# Mutating a nanobody against a Litoribacter MoaD/ThiS family protein

The target is a MoaD/ThiS family protein from Litoribacter.

Target sequence: MKIMAFGVIAEKLGQAELKIEQPQNISELRETLLNTYPQLASLKFTIALNKQVVSEDKAIGPDDEVALLPPFSGG

Starting nanobody binder, numbered sequentially along the chain: QVKLEESGGGLVQAGGSLRLSCAASERILSNAEMAWFRQAPGAEREFVAVISWSSGRAYYADSVKGRFTISRDNAKVTVYLQMNNLKREDTAVYFCAVFEFVRDGYIYSIKSYWGQGTQVTVSS

This is the structural model for those sequences.
Amino acid sequence: MKIMAFGVIAEKLGQAELKIEQPQNISELRETLLNTYPQLASLKFTIALNKQVVSEDKAIGPDDEVALLPPFSGG
Amino acid sequence: QVKLEESGGGLVQAGGSLRLSCAASERILSNAEMAWFRQAPGAEREFVAVISWSSGRAYYADSVKGRFTISRDNAKVTVYLQMNNLKREDTAVYFCAVFEFVRDGYIYSIKSYWGQGTQVTVSS
Repeated sequence: MKIMAFGVIAEKLGQAELKIEQPQNISELRETLLNTYPQLASLKFTIALNKQVVSEDKAIGPDDEVALLPPFSGG
Repeated sequence: QVKLEESGGGLVQAGGSLRLSCAASERILSNAEMAWFRQAPGAEREFVAVISWSSGRAYYADSVKGRFTISRDNAKVTVYLQMNNLKREDTAVYFCAVFEFVRDGYIYSIKSYWGQGTQVTVSS
């Protein structure tokens, strides 16, 4: 699965596109991301599933899109 | 709706240079990011470069670092990709993309806009 990282996430990683093994849900996605890219442990980031930020442990299929966003500021 | 118009593609010999342009039809959000992607025949679309609209900070795929430069002109609502020292593996259709990060009530989402692509062909 390919994932786009935006803003400070891309800056910290030195890359804007990440590759990970296909996760089954958001919890597994977070674990896999931290194992593959340990630098993420020091960052606050938000997960978008199919272009919308998610806060629940939703299932992820092979056709789903995932993105990493900095937390929305100014609010 | 934001519409993107790419230009500047063509045929160039290896070692040569091209400059791609992507003009947006209207103003974009200041927190947007503009990017170039490319897709070679039979391959998946791959990331090339991205630039923050507000700060101008840019990031590149490893395969193009040191050879390609992304830049923007805020007044013309246009992003550029300067491609130097072109190689045969750079042959692809190059797509411009804009990613806007929007909040509507409690919903935080990504709006994405894509151009139609411009062909770049690098000959030996």

All structures and outcomes here are computed predictions, not experimental measurements.

## Round 1: isoleucine in place of Tyr108

In the binder's CDR3 loop, Tyr108 lies against target Val53, Leu69 and Phe72 and shares a backbone hydrogen bond with Val53. All told, the isoleucine variant is predicted to bind more weakly. It has no reliable placement on the target, perhaps because a short, branched side chain lacks tyrosine's reach. Tyrosine stays.

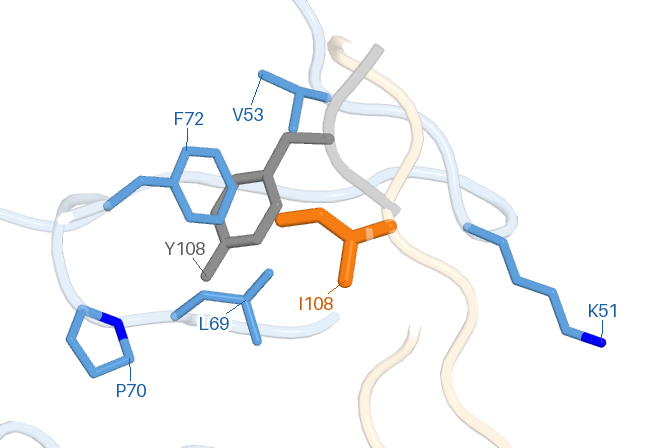
Isoleucine (orange) in place of Tyr108 (gray), with target residues including Val53, Leu69 and Phe72 in blue. The close-ups each come from a single predicted structure, whose polar contacts are dashed; the description keeps to bonds found in a majority of the models.

## Round 2: alanine in place of Phe101

Binder Phe101, also in CDR3, touches target Phe6 and Leu69. The thing to know about alanine here is that it weakens the predicted interaction. No dependable binding arrangement emerges, and a methyl group is probably too small to meet these hydrophobic partners. The mutation is dropped.

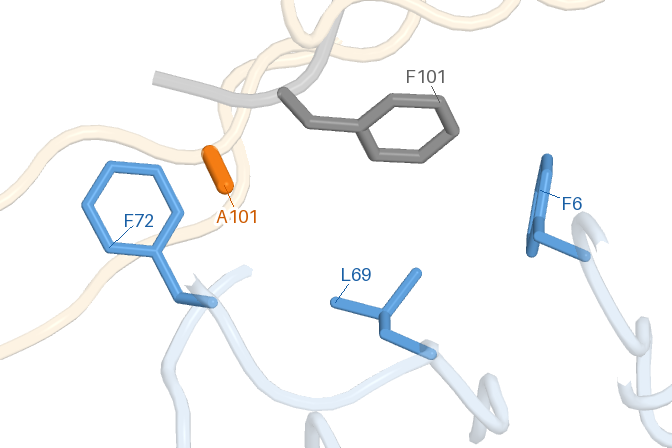
Alanine in place of Phe101, near target Phe6, Leu69 and Phe72.

## Round 3: isoleucine in place of Glu33

Glu33, in the binder's CDR1, rests on target Phe6 and hydrogen-bonds to the backbone of target Gly7. In the isoleucine variant, modelled binding is weaker than in the best design so far. Its contacts are uncertain, but isoleucine's side chain cannot hydrogen-bond, which may explain the loss. Glutamate remains.

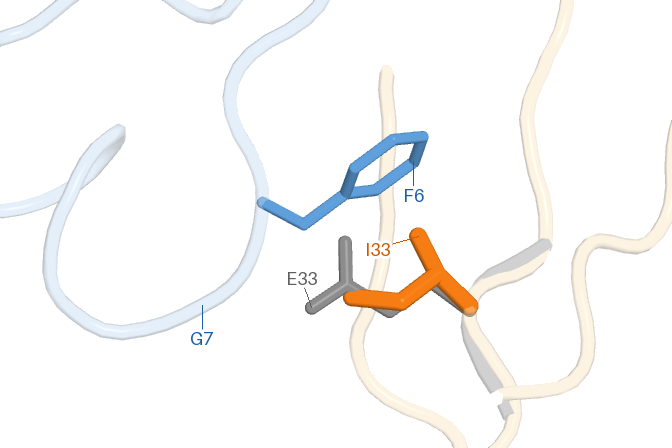
Isoleucine in place of Glu33, overlaid on the earlier pose beside target Phe6 and Gly7.

## Round 4: proline in place of Phe101

This mutation removes the binder ring that meets target Phe6 and Leu69. With proline, affinity is expected to decrease. The complex is poorly defined; proline probably gives up aromatic packing and may also bend the loop. Phenylalanine is retained.

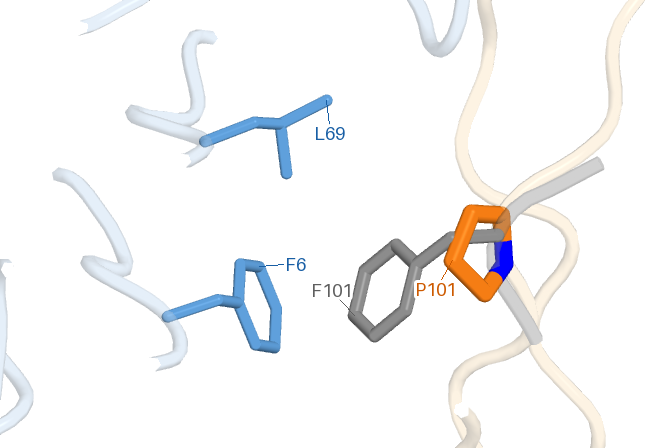
Proline in place of Phe101, overlaid on the earlier pose beside target Phe6 and Leu69.

## Round 5: serine in place of Tyr59

Tyr59, in the binder's CDR2, leans on Glu11 in a target helix. All told, the serine variant binds more weakly in the prediction. It finds no convincing position, possibly because a small polar side chain covers too little of the helix. Serine is set aside.

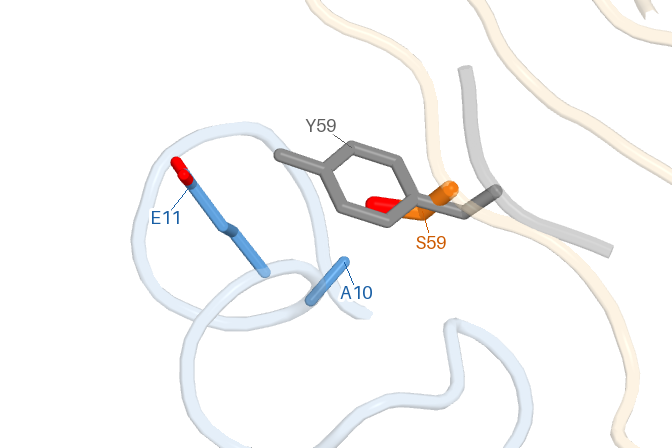
Serine in place of Tyr59, near target Ala10 and Glu11.

## Round 6: methionine in place of Phe99

Binder Phe99, in CDR3, sits against target Phe6. Methionine here weakens the computed interaction. The variant's placement is unclear, but a flexible chain may be a poor substitute for a flat ring against an aromatic partner. The starting design stands.

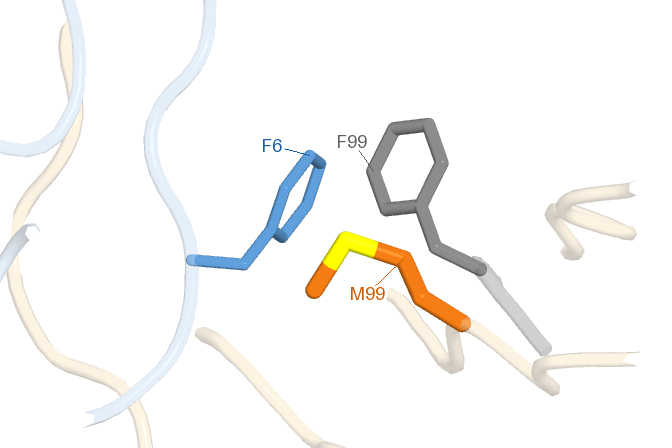
Methionine in place of Phe99, beside target Phe6.

## Round 7: arginine in place of Tyr108

Binder Tyr108 spans target Val53, Leu69 and Phe72. In the arginine variant, predicted binding is stronger than in the best design so far, and the mutation is carried forward.

Arg108 keeps the backbone bond to Val53 and touches Val53 and Phe72, but not Leu69. Elsewhere, binder Phe47 now reaches target Met4, and binder Phe101 reaches target Phe72. Arginine's long stem may supply packing while its charged tip stays hydrated, letting neighbors settle closer.

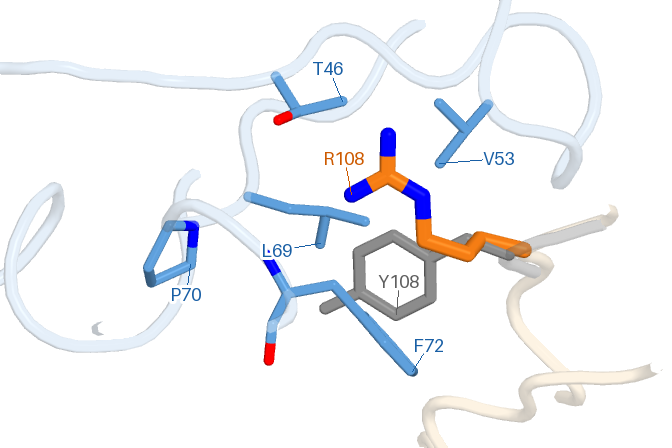
Arginine in place of Tyr108, with target Thr46, Val53, Leu69 and Phe72.

## Round 8: leucine in place of Arg108

Binder Arg108 contacts target Val53 and Phe72. With leucine, affinity is predicted to fall, so arginine stays. Leucine keeps both contacts and the backbone bond, leaving the difference unexplained by contacts. Together with the isoleucine result, this suggests a preference for a long side chain with a polar end.

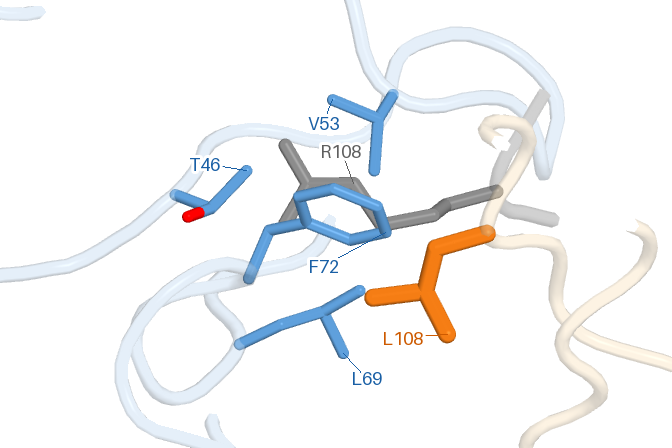
Leucine in place of Arg108, with target Thr46, Val53, Leu69 and Phe72.

## Round 9: isoleucine in place of Phe99, arginine in place of Ser109

Binder Phe99 meets target Phe6, while binder Ser109 only grazes target Lys51 and Gln52. All told, this variant is predicted to bind far more weakly, and is discarded. No trustworthy complex emerges. The lost ring or the positive charge near Lys51 could be responsible, but their effects cannot be separated.

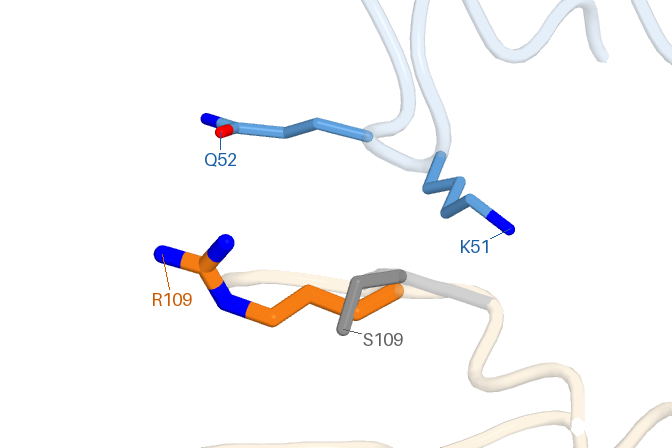
Arginine in place of Ser109, near target Lys51 and Gln52.

## Round 10: tyrosines in place of Phe101 and Arg103

Binder Phe101 touches target Phe6, Leu69 and Phe72; binder Arg103 brushes target Phe72 and Ser73. The thing to know about this pair is that it greatly weakens the modelled interaction. The binding geometry is unresolved, and either tyrosine might crowd the interface. Neither is kept.

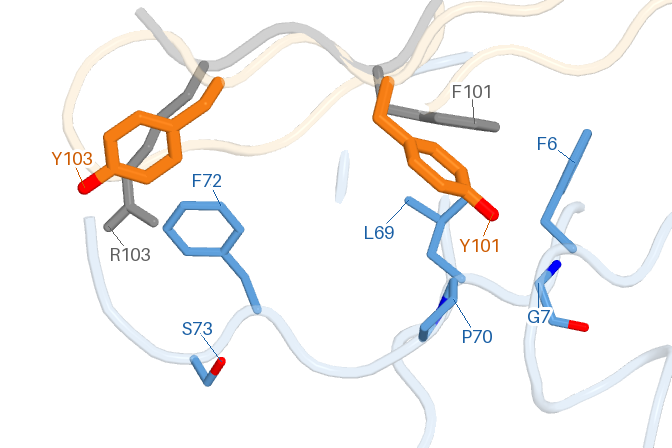
Tyrosines in place of Phe101 and Arg103, with target Phe6, Leu69, Phe72 and Ser73.

## Round 11: proline in place of Val102

Val102, in the binder's CDR3, makes only glancing contact with target Phe72. In the proline variant, computed binding is weaker than in the best design so far. Pro102 has no lasting target contact, although binder Ile110 gains one with target Ala48. Proline may constrain the loop unfavorably, and valine stays.

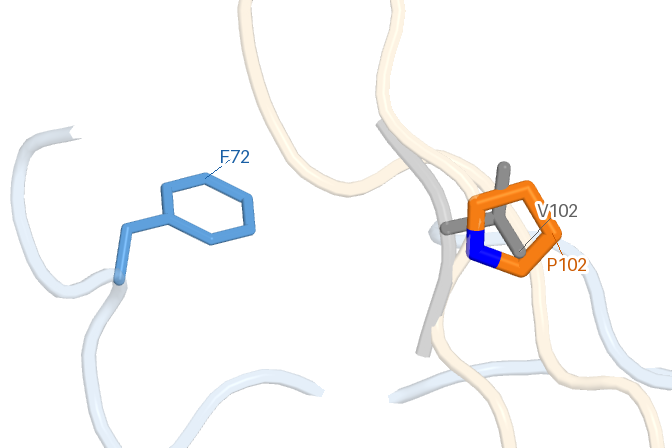
Proline in place of Val102, near target Phe72.

## Round 12: glutamine in place of Glu33

Binder Glu33 touches target Phe6 and hydrogen-bonds to the target's Gly7 backbone. With glutamine, affinity is expected to drop sharply, and the mutation is rejected. The variant cannot be placed reliably. Since glutamine is nearly the same shape and isoleucine also fares poorly, the charged carboxylate probably matters as a strong hydrogen-bond acceptor.

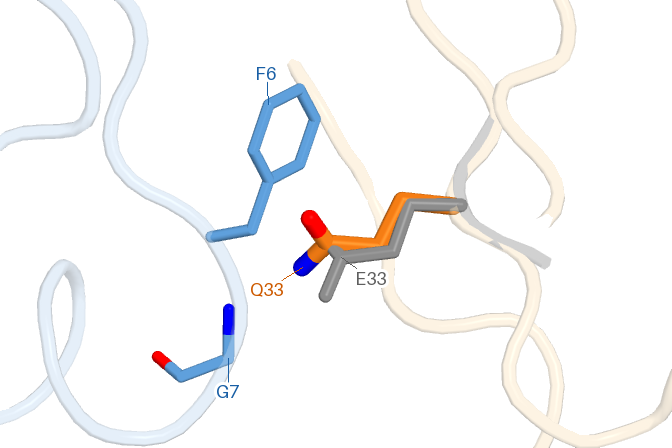
Glutamine in place of Glu33, beside target Phe6 and Gly7.

## Round 13: tyrosine in place of Phe101

This mutation adds a hydroxyl to the binder ring lying among target Phe6, Leu69 and Phe72. All told, the variant is predicted to bind much more weakly, and is dropped. It has no well-defined position, perhaps because these nonpolar neighbors offer a hydroxyl neither room nor a partner. This mutation alone could account for round 10.

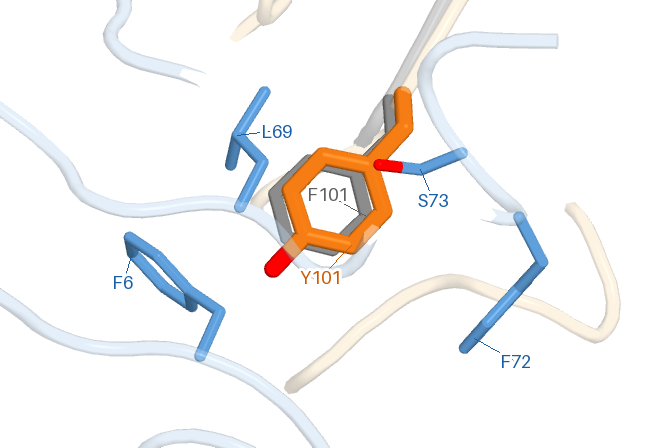
Tyrosine in place of Phe101, with target Phe6, Leu69, Phe72 and Ser73.

## Round 14: glutamates in place of Ser109 and Ile110

Binder Ser109 skims target Lys51 and Gln52. Binder Ile110 presses against target Lys51 and Leu69, pairing its backbone with that of Lys51. The two glutamates severely weaken the predicted interaction, and neither is kept. Their contacts are uncertain. Burying charge beside Leu69 may cost more than attraction to Lys51 repays, though neither mutation is tested alone.

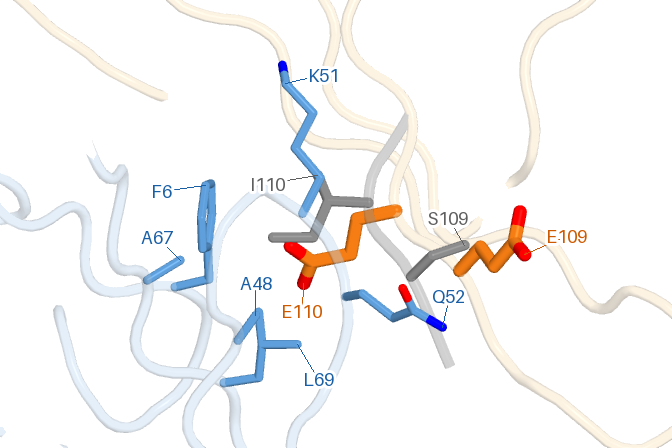
Glutamates in place of Ser109 and Ile110, overlaid on the earlier pose near target Lys51, Gln52 and Leu69.

## Round 15: asparagine in place of Arg103, aspartate in place of Ser112

In the binder's CDR3, Arg103 lightly touches target Phe72 and Ser73, and Ser112 hydrogen-bonds to target Lys51. In this variant, modelled binding is stronger than in the best design so far, and both mutations are carried forward.

Asn103 hydrogen-bonds to Ser73, while Asp112 lies against Lys51 and forms a salt bridge with it. The new hydrogen bond, the pairing of opposite charges or both may supply the gain.

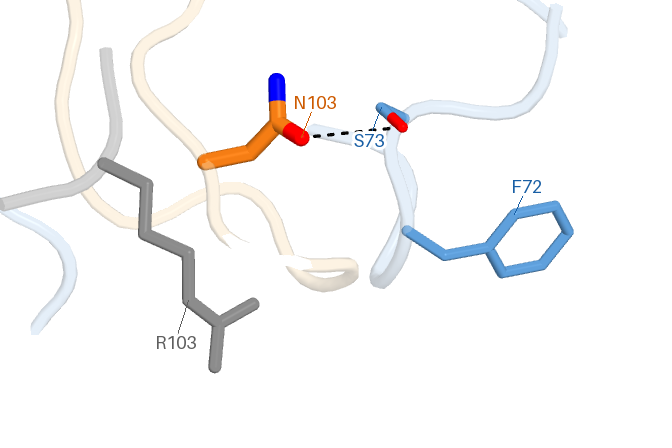
Asparagine in place of Arg103, near target Phe72 and Ser73.

## Round 16: glycine in place of Phe101

Binder Phe101 now contacts target Phe6 and Leu69. With glycine, predicted affinity decreases steeply, so phenylalanine stays. No credible arrangement is found. Removing the side chain likely leaves a hydrophobic gap and loosens the loop.

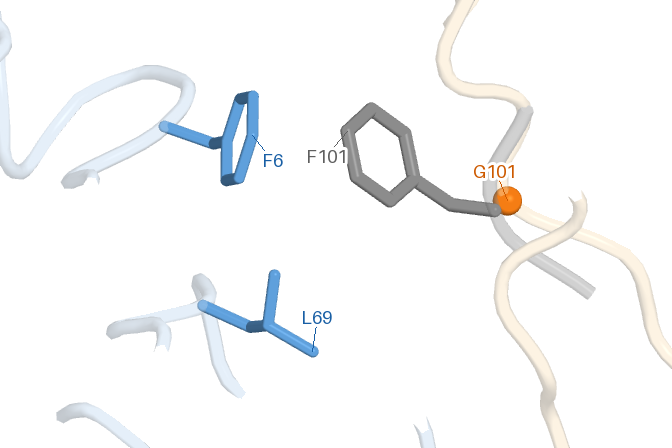
Glycine in place of Phe101, overlaid on the earlier pose beside target Phe6 and Leu69.

## Round 17: leucine in place of Tyr59

Binder Tyr59 at this point covers target Ala10, Glu11 and Gly14. All told, the leucine variant is predicted to bind more strongly, becoming the best design so far. Leu59 keeps the contacts with Ala10 and Gly14 but not Glu11. Given the serine result, this patch seems to favor nonpolar bulk without needing a ring.

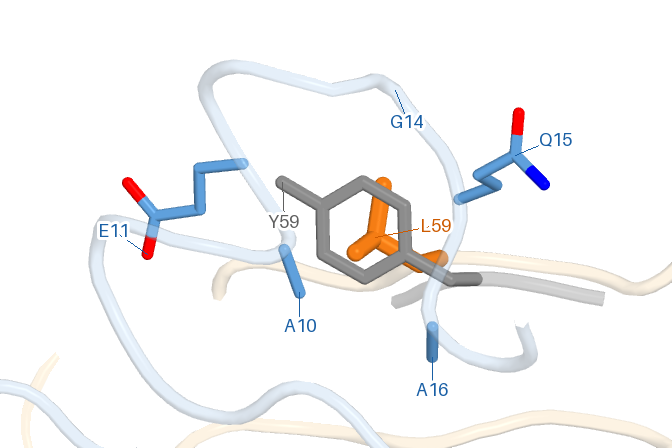
Leucine in place of Tyr59, with target Ala10, Glu11 and Gly14.

## Round 18: proline in place of Leu29

Leu29, in the binder's CDR1, has no persistent target contact. The thing to know about proline here is that it weakens the predicted interaction, so leucine stays.

Pro29 makes no steady contact either. Binder Leu59, Asn103 and Arg108 gain contacts with target Gln15, Phe72 and Val53, respectively. However, binder Ile107 loses its packing against target Pro70 and Phe72 and its backbone bond to target Pro71. A stiffer CDR1 may be shifting CDR3 indirectly.

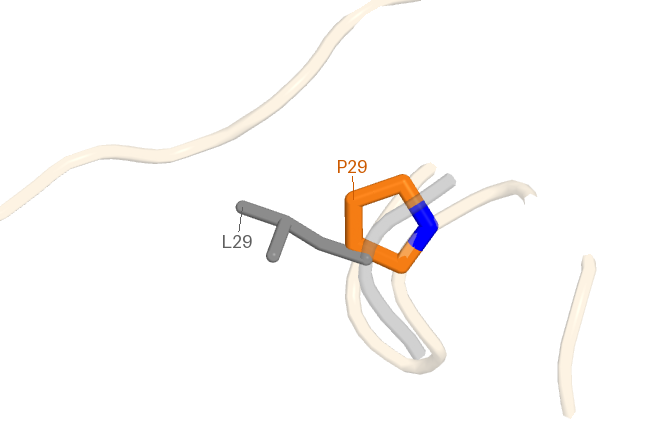
Proline in place of Leu29 in the binder.

## The final design and what the target favors

The best design overall comes from round 17 and is predicted to bind far better than the start. It carries leucine in place of Tyr59, asparagine in place of Arg103, arginine in place of Tyr108 and aspartate in place of Ser112, and its interface is modelled with confidence.

Final sequence: QVKLEESGGGLVQAGGSLRLSCAASERILSNAEMAWFRQAPGAEREFVAVISWSSGRALYADSVKGRFTISRDNAKVTVYLQMNNLKREDTAVYFCAVFEFVNDGYIRSIKDYWGQGTQVTVSS

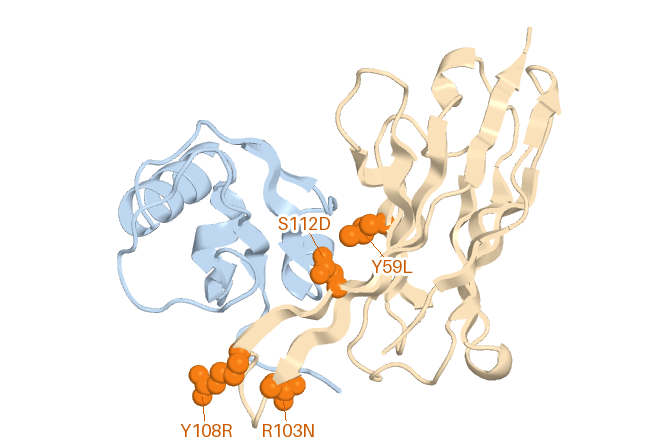
The final complex, with the target pale blue, the binder pale orange and the mutated side chains as orange spheres.

The predictions favor a hydrophobic center: binder Phe99 and Phe101 against target Phe6, and binder Phe101 and Ile110 against target Leu69. Beside it, binder Glu33 offers a carboxylate to the target's Gly7 backbone. Binder Ile107, Arg108 and Ile110 make backbone hydrogen bonds with target Pro71, Val53 and Lys51, respectively. The binder's framework residues Phe37 and Phe47 cover target Met4, though neither is varied.

Around this center, the predictions prefer a binder with a medium-sized nonpolar side chain at 59 and a long, polar-tipped one at 108. They also favor asparagine at 103 together with a negative charge at 112, facing target Lys51.

They disfavor shrinking or hydroxylating binder Phe101, removing the ring at 99, neutralizing Glu33, and placing proline at 29, 101 or 102. Charges at binder positions 109 and 110 also look risky, although that evidence comes only from paired mutations.